Engineer: The target is a Rieske domain-containing protein from Bacillales: MNEILLGSKDQFTANPCEVELNGARFFLTEKDGVYSLLSSRCPHAGYGVELENGELECPLHGWTFEVHTGRCHNVPNAKLQCFEVIDREGMLFAQIVMA

The starting binder is an antibody Fv, numbered sequentially along each chain: VH: QVQLVQSGAEVKKPGASVKVSCKAFGYTFTDYSMHWVRQAPGQGLEWVGWIFLGTDKTKYAQKFQGRVTMTRDTSISTAYMELSRLRSDDTAVYYCARPDTESGFQLLDVWGQGTMVTVSS VL: DIQMTQSPSSVSASVGDRVTIACRASQDTRRFFNWYQQRPGKAPQLLIYAANKLQSGVPSRFSGSGSGTDFTLTINSLQPEDFATYYCQQYRFNRYTFGGGTKLEIK

Modelled complex:
Amino acid sequence: MNEILLGSKDQFTANPCEVELNGARFFLTEKDGVYSLLSSRCPHAGYGVELENGELECPLHGWTFEVHTGRCHNVPNAKLQCFEVIDREGMLFAQIVMA
Amino acid sequence: QVQLVQSGAEVKKPGASVKVSCKAFGYTFTDYSMHWVRQAPGQGLEWVGWIFLGTDKTKYAQKFQGRVTMTRDTSISTAYMELSRLRSDDTAVYYCARPDTESGFQLLDVWGQGTMVTVSS
Amino acid sequence: DIQMTQSPSSVSASVGDRVTIACRASQDTRRFFNWYQQRPGKAPQLLIYAANKLQSGVPSRFSGSGSGTDFTLTINSLQPEDFATYYCQQYRFNRYTFGGGTKLEIK
């Protein structure tokens, strides 16, 4: 398990908001004080999910994803990979599992 | 066989509410969304919204936001659409419809028979 | 919501004719776009999906084209069963919008 500092939670003013870690795109999201980090990779064909107007949409088939869990709204059992985020005194750390 | 069966016709007065049901057969109910589409007599199709039946997440057309509520009862494989503060221009046939999941594309391939809702004084 | 402007609202044609129906979206829909056929007293039936792909069982005289904001349905060599109402529909961001419909009537 790799822990990666995302930054102070005060710097993330949008919910969800796009973050980049090691050249890969993710979406930082918060619900009821709980933070999560979603991969931008669509589970269908690996296309990059786009964030527009607070919505997550894959450009291939128009699948959309729930912003707090990454669960797909269109097909069963599809989801964006989701990583735990820990808040330590206002600093957010992602818990990314190495392949 | 996949089938959607809707509740019977309703007659309502302006200001009332109506709740239309849609019972699903022949597939795993919670794996799909359910869409609601209406059609006033002699008029075109109008999308009302959808509910994802596994989580009850909803999305409504802007025109109906604040007046429509979509719910489900997973124990009986039934979706509901409730429309409040009815007006005469809400008179329409209300359809439920299920999207196809096999193609990967979003399309409504199974439709209920429709429920006529008449709003008159 | 994305508005769909469908034209013409009605067309009168004869069996064997070629008919073209247009639909314009108020915003980019990519190719998240379908065509439906509706006969009187029936629920709509899917005709074309993803702008240009024919649903199973749909005759090859039907074709669709377009992307983004401008889309076209073409019916080559009309048959008697093609006299119906046609609707375009977009689904960008899982929000559906239908066009106003085109009623195709026998001349």
């Amino acid at each position: 398990m790799n822990e990666i500092l995302l930054g102070s939670k005060d710097q993330f003013t949008a919910n969800p908001c796009e973050v980049e870690l090691n050249g890969a795109r993710f979406f930082l999201t918060e619900k009821d004080g709980v933070y999560s980090l979603l991969s931008s990779r669509c589970p269908h064909a690996g296309y990059g999910v786009e964030l527009e107007n607070g919505e997550l949409e894959c450009p291939l088939h128009g699948w959309t994803f729930e912003v707090h869990t990454g669960r797909c709204h269109n097909v069963p059992n599809a989801k964006l990979q989701c990583f735990e985020v820990i808040d330590r005194e206002g600093m957010l750390f992602a818990q990314i599992v190495m392949a | 066989q996949v089938q959607l069966v809707q509740s019977g016709a309703e007659v309502k007065k302006p200001g009332a509410s109506v709740k239309v049901s849609c019972k699903a057969f022949g597939y795993t109910f919670t794996d799909y969304s359910m869409h609601w589409v209406r059609q006033a007599p002699g008029q075109g199709l109008e999308w009302v919204g959808w509910i994802f039946l596994g989580t009850d997440k909803t999305k409504y057309a802007q025109k109906f936001q604040g007046r429509v509520t979509m719910t489900r009862d997973t124990s009986i494989s039934t979706a509901y659409m409730e429309l409040s503060r009815l007006r005469s221009d809400d008179t329409a046939v209300y359809y439920c419809a299920r999207p196809d999941t096999e193609s990967g594309f979003q399309l409504l391939d199974v439709w209920g028979q429709g429920t006529m809702v008449t709003v008159s004084s | 919501d994305i508005q769909m402007t469908q034209s013409p609202s009605s067309v009168s044609a004869s069996v064997g004719d070629r008919v073209t129906i247009a639909c314009r979206a108020s915003q980019d829909t990519r190719r998240f776009f379908n065509w439906y056929q509706q006969r009187p007293g029936k629920a709509p039936q899917l005709l074309i999906y993803a702008a240009n792909k024919l649903q199973s069982g749909v005759p090859s005289r039907f074709s669709g084209s377009g992307s983004g904001t401008d889309f076209t349905l073409t019916i080559n060599s009309l048959q008697p069963e093609d006299f119906a109402t046609y609707y375009c529909q977009q689904y960008r961001f899982n929000r559906y919008t239908f066009g106003g419909g085109t009623k195709l009537e026998i001349k």

How does it sit?

Analyst: All structures and binding effects here are computed rather than measured. Light-chain R30 and R92 and heavy-chain K59 form salt bridges with the target's acidic patch: E50, E52, E55 and E57. Light-chain F93 lies across that patch, and F32 covers target E57, P59, H61 and G62. Heavy-chain G104, F105 and Q106 meet target H61 to W63, while heavy-chain W50 and F52 rest against target H73.

Engineer: What is the expected affinity change for heavy-chain F52L and T101N with light-chain R30H and Y91E?

Analyst: A large decrease, with no reliable pose. R30H removes the arginine paired with target E50, and Y91E adds negative charge facing an acidic target. Either could contribute, as could disturbed heavy-chain packing on target H73 and V75.

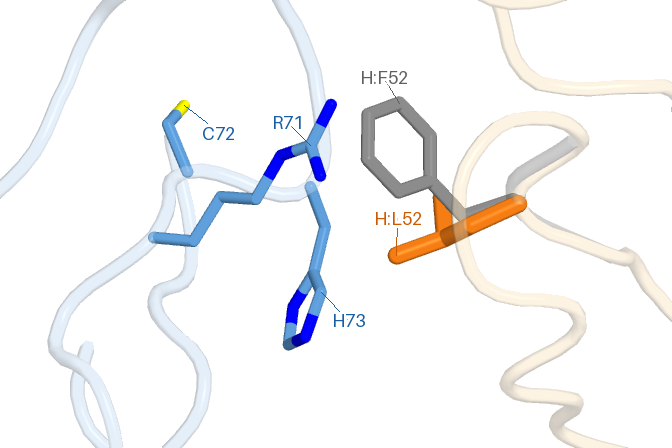
Heavy-chain F52L overlaid on the baseline pose, with the old side chain gray, the new one orange and target R71, C72 and H73 blue. In every panel, a dashed line is a polar contact in that particular model; the text counts only contacts that most of the models share.

Engineer: Do heavy-chain D31V, S33Y and T101N with light-chain F93N weaken binding?

Analyst: Yes, the predicted loss is large. Light-chain F93 lies against target E52, E55 and E57, and a small polar asparagine may not cover them. Without a dependable pose, the blame stays uncertain.

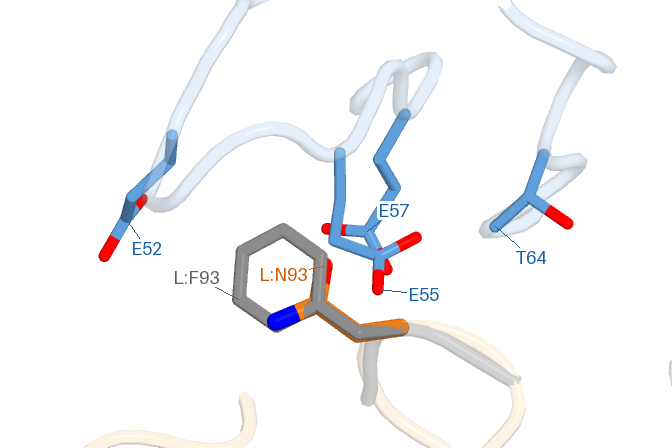
Light-chain F93N overlaid on the baseline pose near target E52, E55 and E57.

Engineer: Give me a call on heavy-chain F52L and F105M with light-chain F32W and F93I: keep, cut, or indifferent?

Analyst: Cut; modelled binding worsens sharply and the pose is unresolved. Four contacting phenylalanines change together. The replacements remain hydrophobic, which suggests that shape matters too.

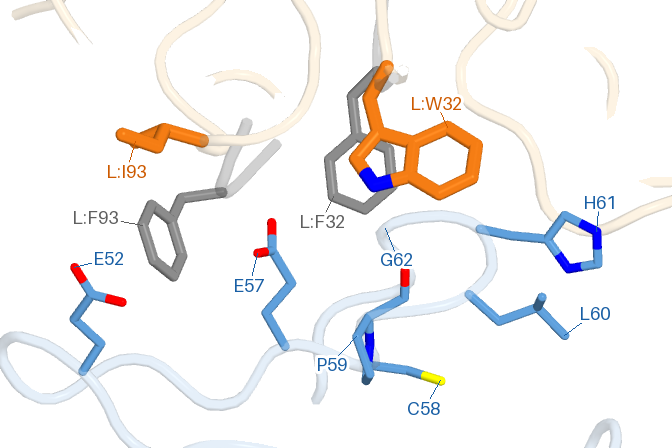
Light-chain F32W and F93I overlaid on the baseline pose near target E57, P59 and H61.

Engineer: Would heavy-chain S33K, F52W and G54S with light-chain Y91D disrupt binding?

Analyst: Yes, severely in the prediction, which settles on no clear placement. Lysine and tryptophan may crowd target H73, and the acidic target may repel the aspartate.

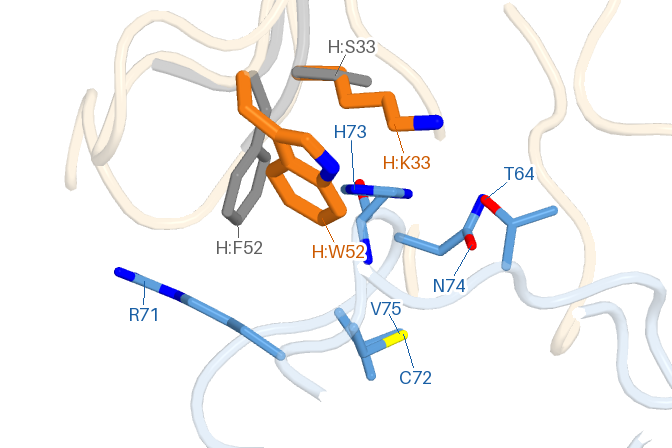
Heavy-chain F52W and S33K overlaid on the baseline pose near target R71, H73 and N74.

Engineer: Rank heavy-chain S33N with light-chain F93L against the baseline: which binds more strongly?

Analyst: Neither; they are predicted to be about equal, so the baseline stays. The asparagine only grazes target H73 and N74. Leucine gives up target E55 but keeps the packing on E52 and E57 and the backbone hydrogen bond to E57, so the ring seems dispensable.

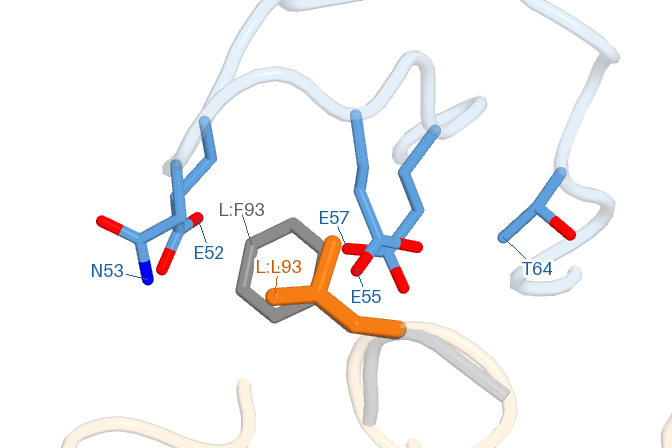
Light-chain F93L beside target E52, E55 and E57.

Engineer: Is heavy-chain D31P with light-chain F32V worth synthesizing for tighter binding?

Analyst: No, it is expected to bind worse, and its pose is uncertain. Valine probably cannot span target E57, P59, H61 and G62 as the ring does. Proline may also distort the heavy-chain loop beside target P76.

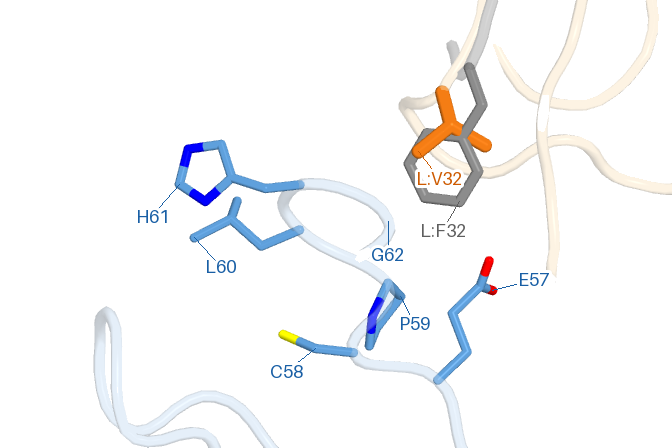
Light-chain F32V beside target E57, P59, H61 and G62.

Engineer: What affinity change is expected from heavy-chain G104H with light-chain Y91N?

Analyst: A decrease, without a trustworthy pose. The glycine's backbone hydrogen-bonds to target W63, where a side chain may be hard to accommodate. The tyrosine only brushes target H61, though its loss could also matter.

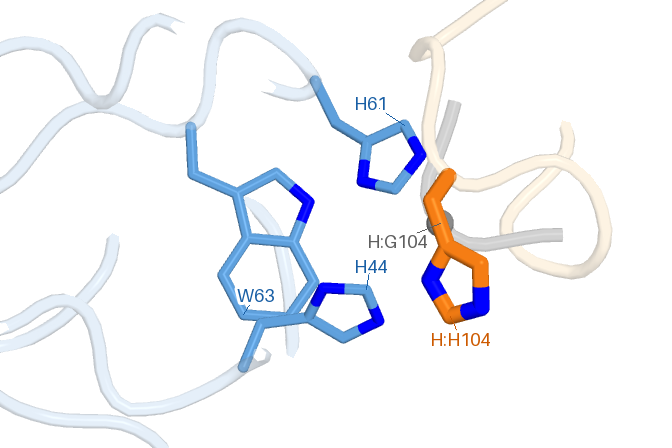
Heavy-chain G104H beside target H44, H61 and W63.

Engineer: Does heavy-chain G54Y with light-chain F93E weaken binding?

Analyst: Yes, predicted binding falls steeply. No firm pose emerges, but a glutamate placed among target E52, E55 and E57 plausibly meets repulsion. The glycine has no stable contact to lose, although tyrosine's bulk could interfere.

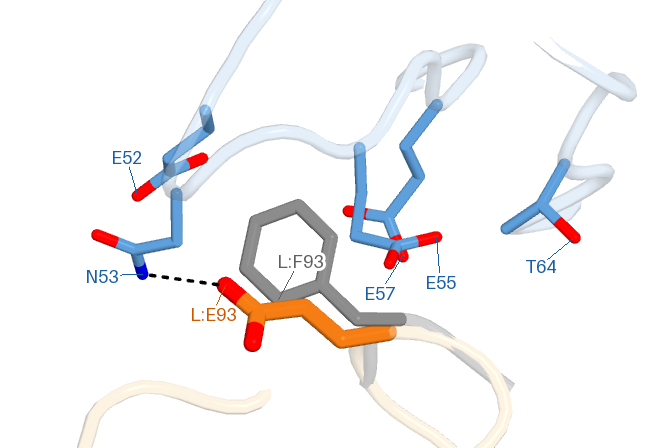
Light-chain F93E beside target E52, E55 and E57.

Engineer: Keep, cut, or indifferent on heavy-chain D31I, Y32H, S33N and G54N?

Analyst: Keep; predicted binding improves, and all four edits enter the baseline. Heavy-chain I31 offers target P76 a nonpolar partner in place of an acid, and heavy-chain N54 gains contact with the same proline. Heavy-chain N33 hydrogen-bonds to the backbone of target H73, while heavy-chain H32 makes no lasting contact. S33N forms no such bond in the earlier variant, so it may need these neighbors.

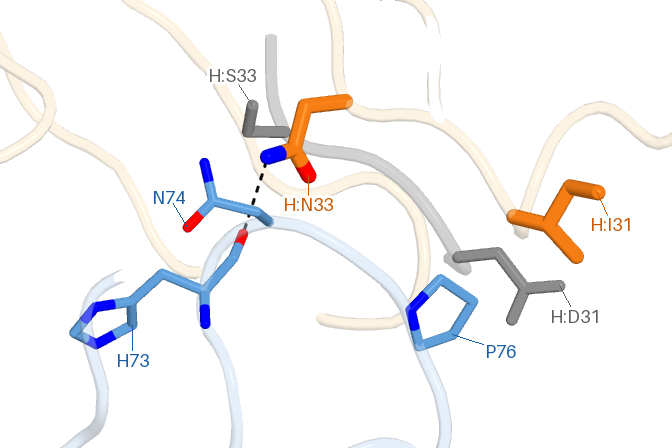
Heavy-chain D31I and S33N beside target H73, N74 and P76.

Engineer: Would heavy-chain G104A with light-chain Y91F, R92G and N94Y disrupt binding?

Analyst: Yes, modelled binding is much weaker, with no reliable pose. R92G removes salt bridges to target E52 and E57, and N94Y replaces a compact amide bonded to target T64 and N74. Both look costly, but neither is tested alone.

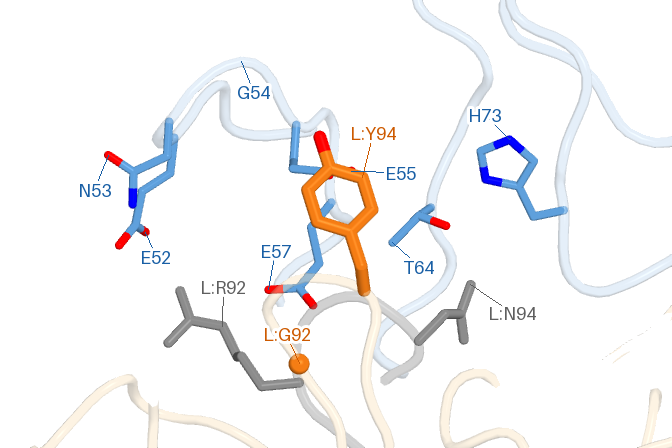
Light-chain N94Y and R92G overlaid on the baseline pose near target E52, E57 and T64.

Engineer: Which binds more strongly, the baseline or heavy-chain I31T and Q106Y with light-chain R92H?

Analyst: The baseline, by a wide predicted margin. Mostly neutral histidine is probably a poor substitute for arginine against target E52 and E57. Tyrosine may also be too large for the glutamine's place by target G62 and N74, though the pose is too uncertain to tell.

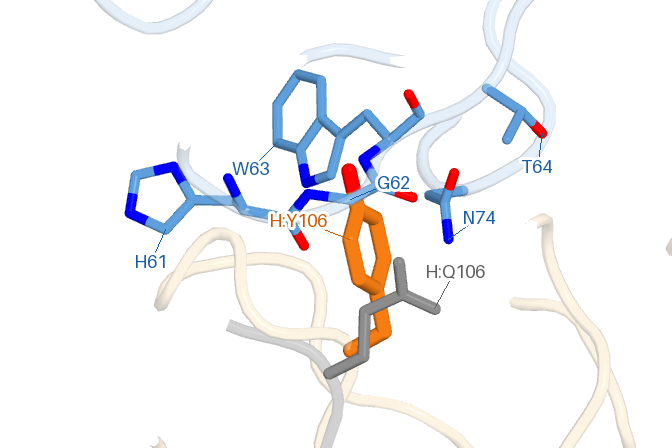
Heavy-chain Q106Y overlaid on the baseline pose near target G62, W63 and N74.

Engineer: Is heavy-chain F52Q with light-chain K53T and F93L worth synthesizing?

Analyst: Likely yes; it is predicted to bind better and becomes the baseline. Heavy-chain F52, by now resting on target V75 and P76, gives way to an amide that hydrogen-bonds to target R71 and the backbone of C72 and H73. That may explain the gain, though it is not isolated. Light-chain T53 has no steady contact, and light-chain L93 keeps its hold on target E57 while losing E52 and E55.

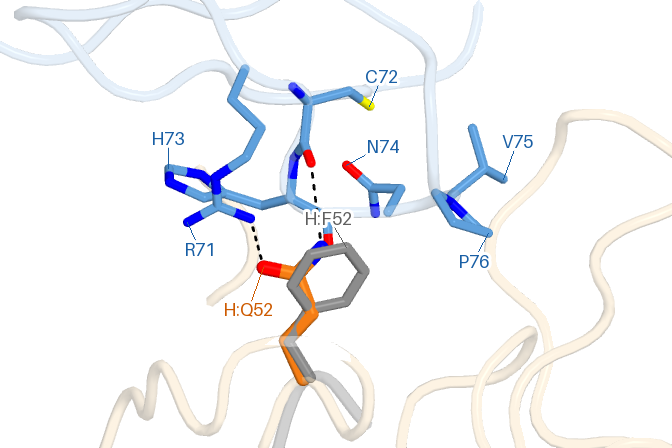
Heavy-chain F52Q beside target R71, C72 and H73.

Engineer: What is the expected affinity change for heavy-chain I31M, N33T and G104Q?

Analyst: A large decrease. Methionine still meets target P76, and glutamine adds contacts with target H44 and H61. However, the pose shifts, threonine lacks the bond to target H73's backbone, and heavy-chain T101 leaves target V75. The new contacts apparently fail to repay those losses.

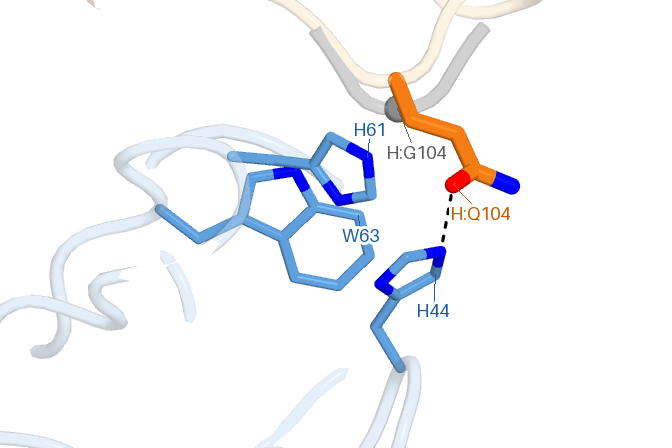
Heavy-chain G104Q beside target H44, H61 and W63.

Engineer: Do heavy-chain Q52S, N54I and F105Q weaken binding?

Analyst: Yes, according to the prediction. Serine loses the hydrogen bonds to target R71, C72 and H73, probably because it is too short. Isoleucine settles against target P76, and heavy-chain Q105 and its neighbors gain hydrogen bonds to target H61, seemingly without compensating.

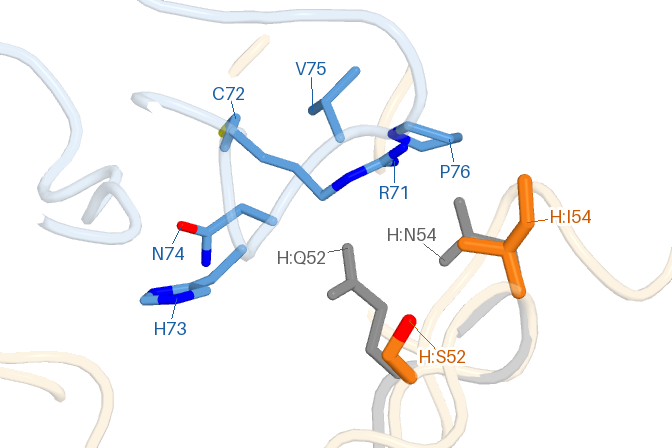
Heavy-chain Q52S and N54I beside target R71, C72, H73 and P76.

Engineer: What is your call on heavy-chain K57I and Q106I: keep, cut, or indifferent?

Analyst: Keep; computed binding improves, and both join the baseline. Heavy-chain position 57 moves from target H73 to R71. Heavy-chain I106 trades hydrogen bonds to target G62 and N74 for packing on W63 and N74, plausibly suiting the tryptophan's nonpolar face. Heavy-chain N54 gains a hydrogen bond to target N77, and light-chain Y91 gains one to target H61's backbone. In exchange, heavy-chain Q52 leaves target H73 for P76, and heavy-chain K59 loses its salt bridge to target E55. The two edits' contributions cannot be separated.

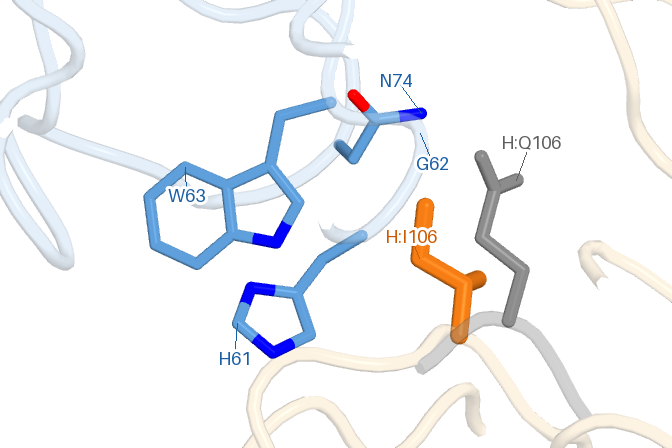
Heavy-chain Q106I beside target G62, W63 and N74.

Engineer: Which design is best overall?

Analyst: That last variant, predicted to bind far better than the start, with moderate confidence in its interface: VH: QVQLVQSGAEVKKPGASVKVSCKAFGYTFTIHNMHWVRQAPGQGLEWVGWIQLNTDITKYAQKFQGRVTMTRDTSISTAYMELSRLRSDDTAVYYCARPDTESGFILLDVWGQGTMVTVSS VL: DIQMTQSPSSVSASVGDRVTIACRASQDTRRFFNWYQQRPGKAPQLLIYAANTLQSGVPSRFSGSGSGTDFTLTINSLQPEDFATYYCQQYRLNRYTFGGGTKLEIK

It carries heavy-chain D31I, Y32H, S33N, F52Q, G54N, K57I and Q106I, plus light-chain K53T and F93L.

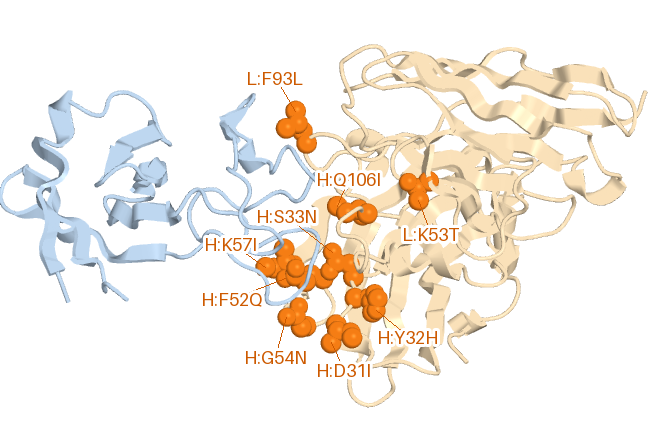
The final complex, with the target pale blue, the binder pale orange and side chains that differ from the start as orange spheres.

Engineer: What does this target want from a binder?

Analyst: At the acidic patch, the predictions favor arginines at light-chain 30 and 92, with leucine or phenylalanine at 93. Around target P59 to W63, they favor light-chain F32 and Y91 and heavy-chain G104, F105 and I106. Along target R71 to N77, they favor hydrogen-bonding amides at heavy-chain 33, 52 and 54 and light-chain 94, with packing from heavy-chain W50, I57 and T101.

Because the edits come in groups, the warnings are inferences. The predictions disfavor acids at light-chain 91 or 93, replacing light-chain F32 or either arginine, shortening heavy-chain Q52, and adding a side chain at heavy-chain 104.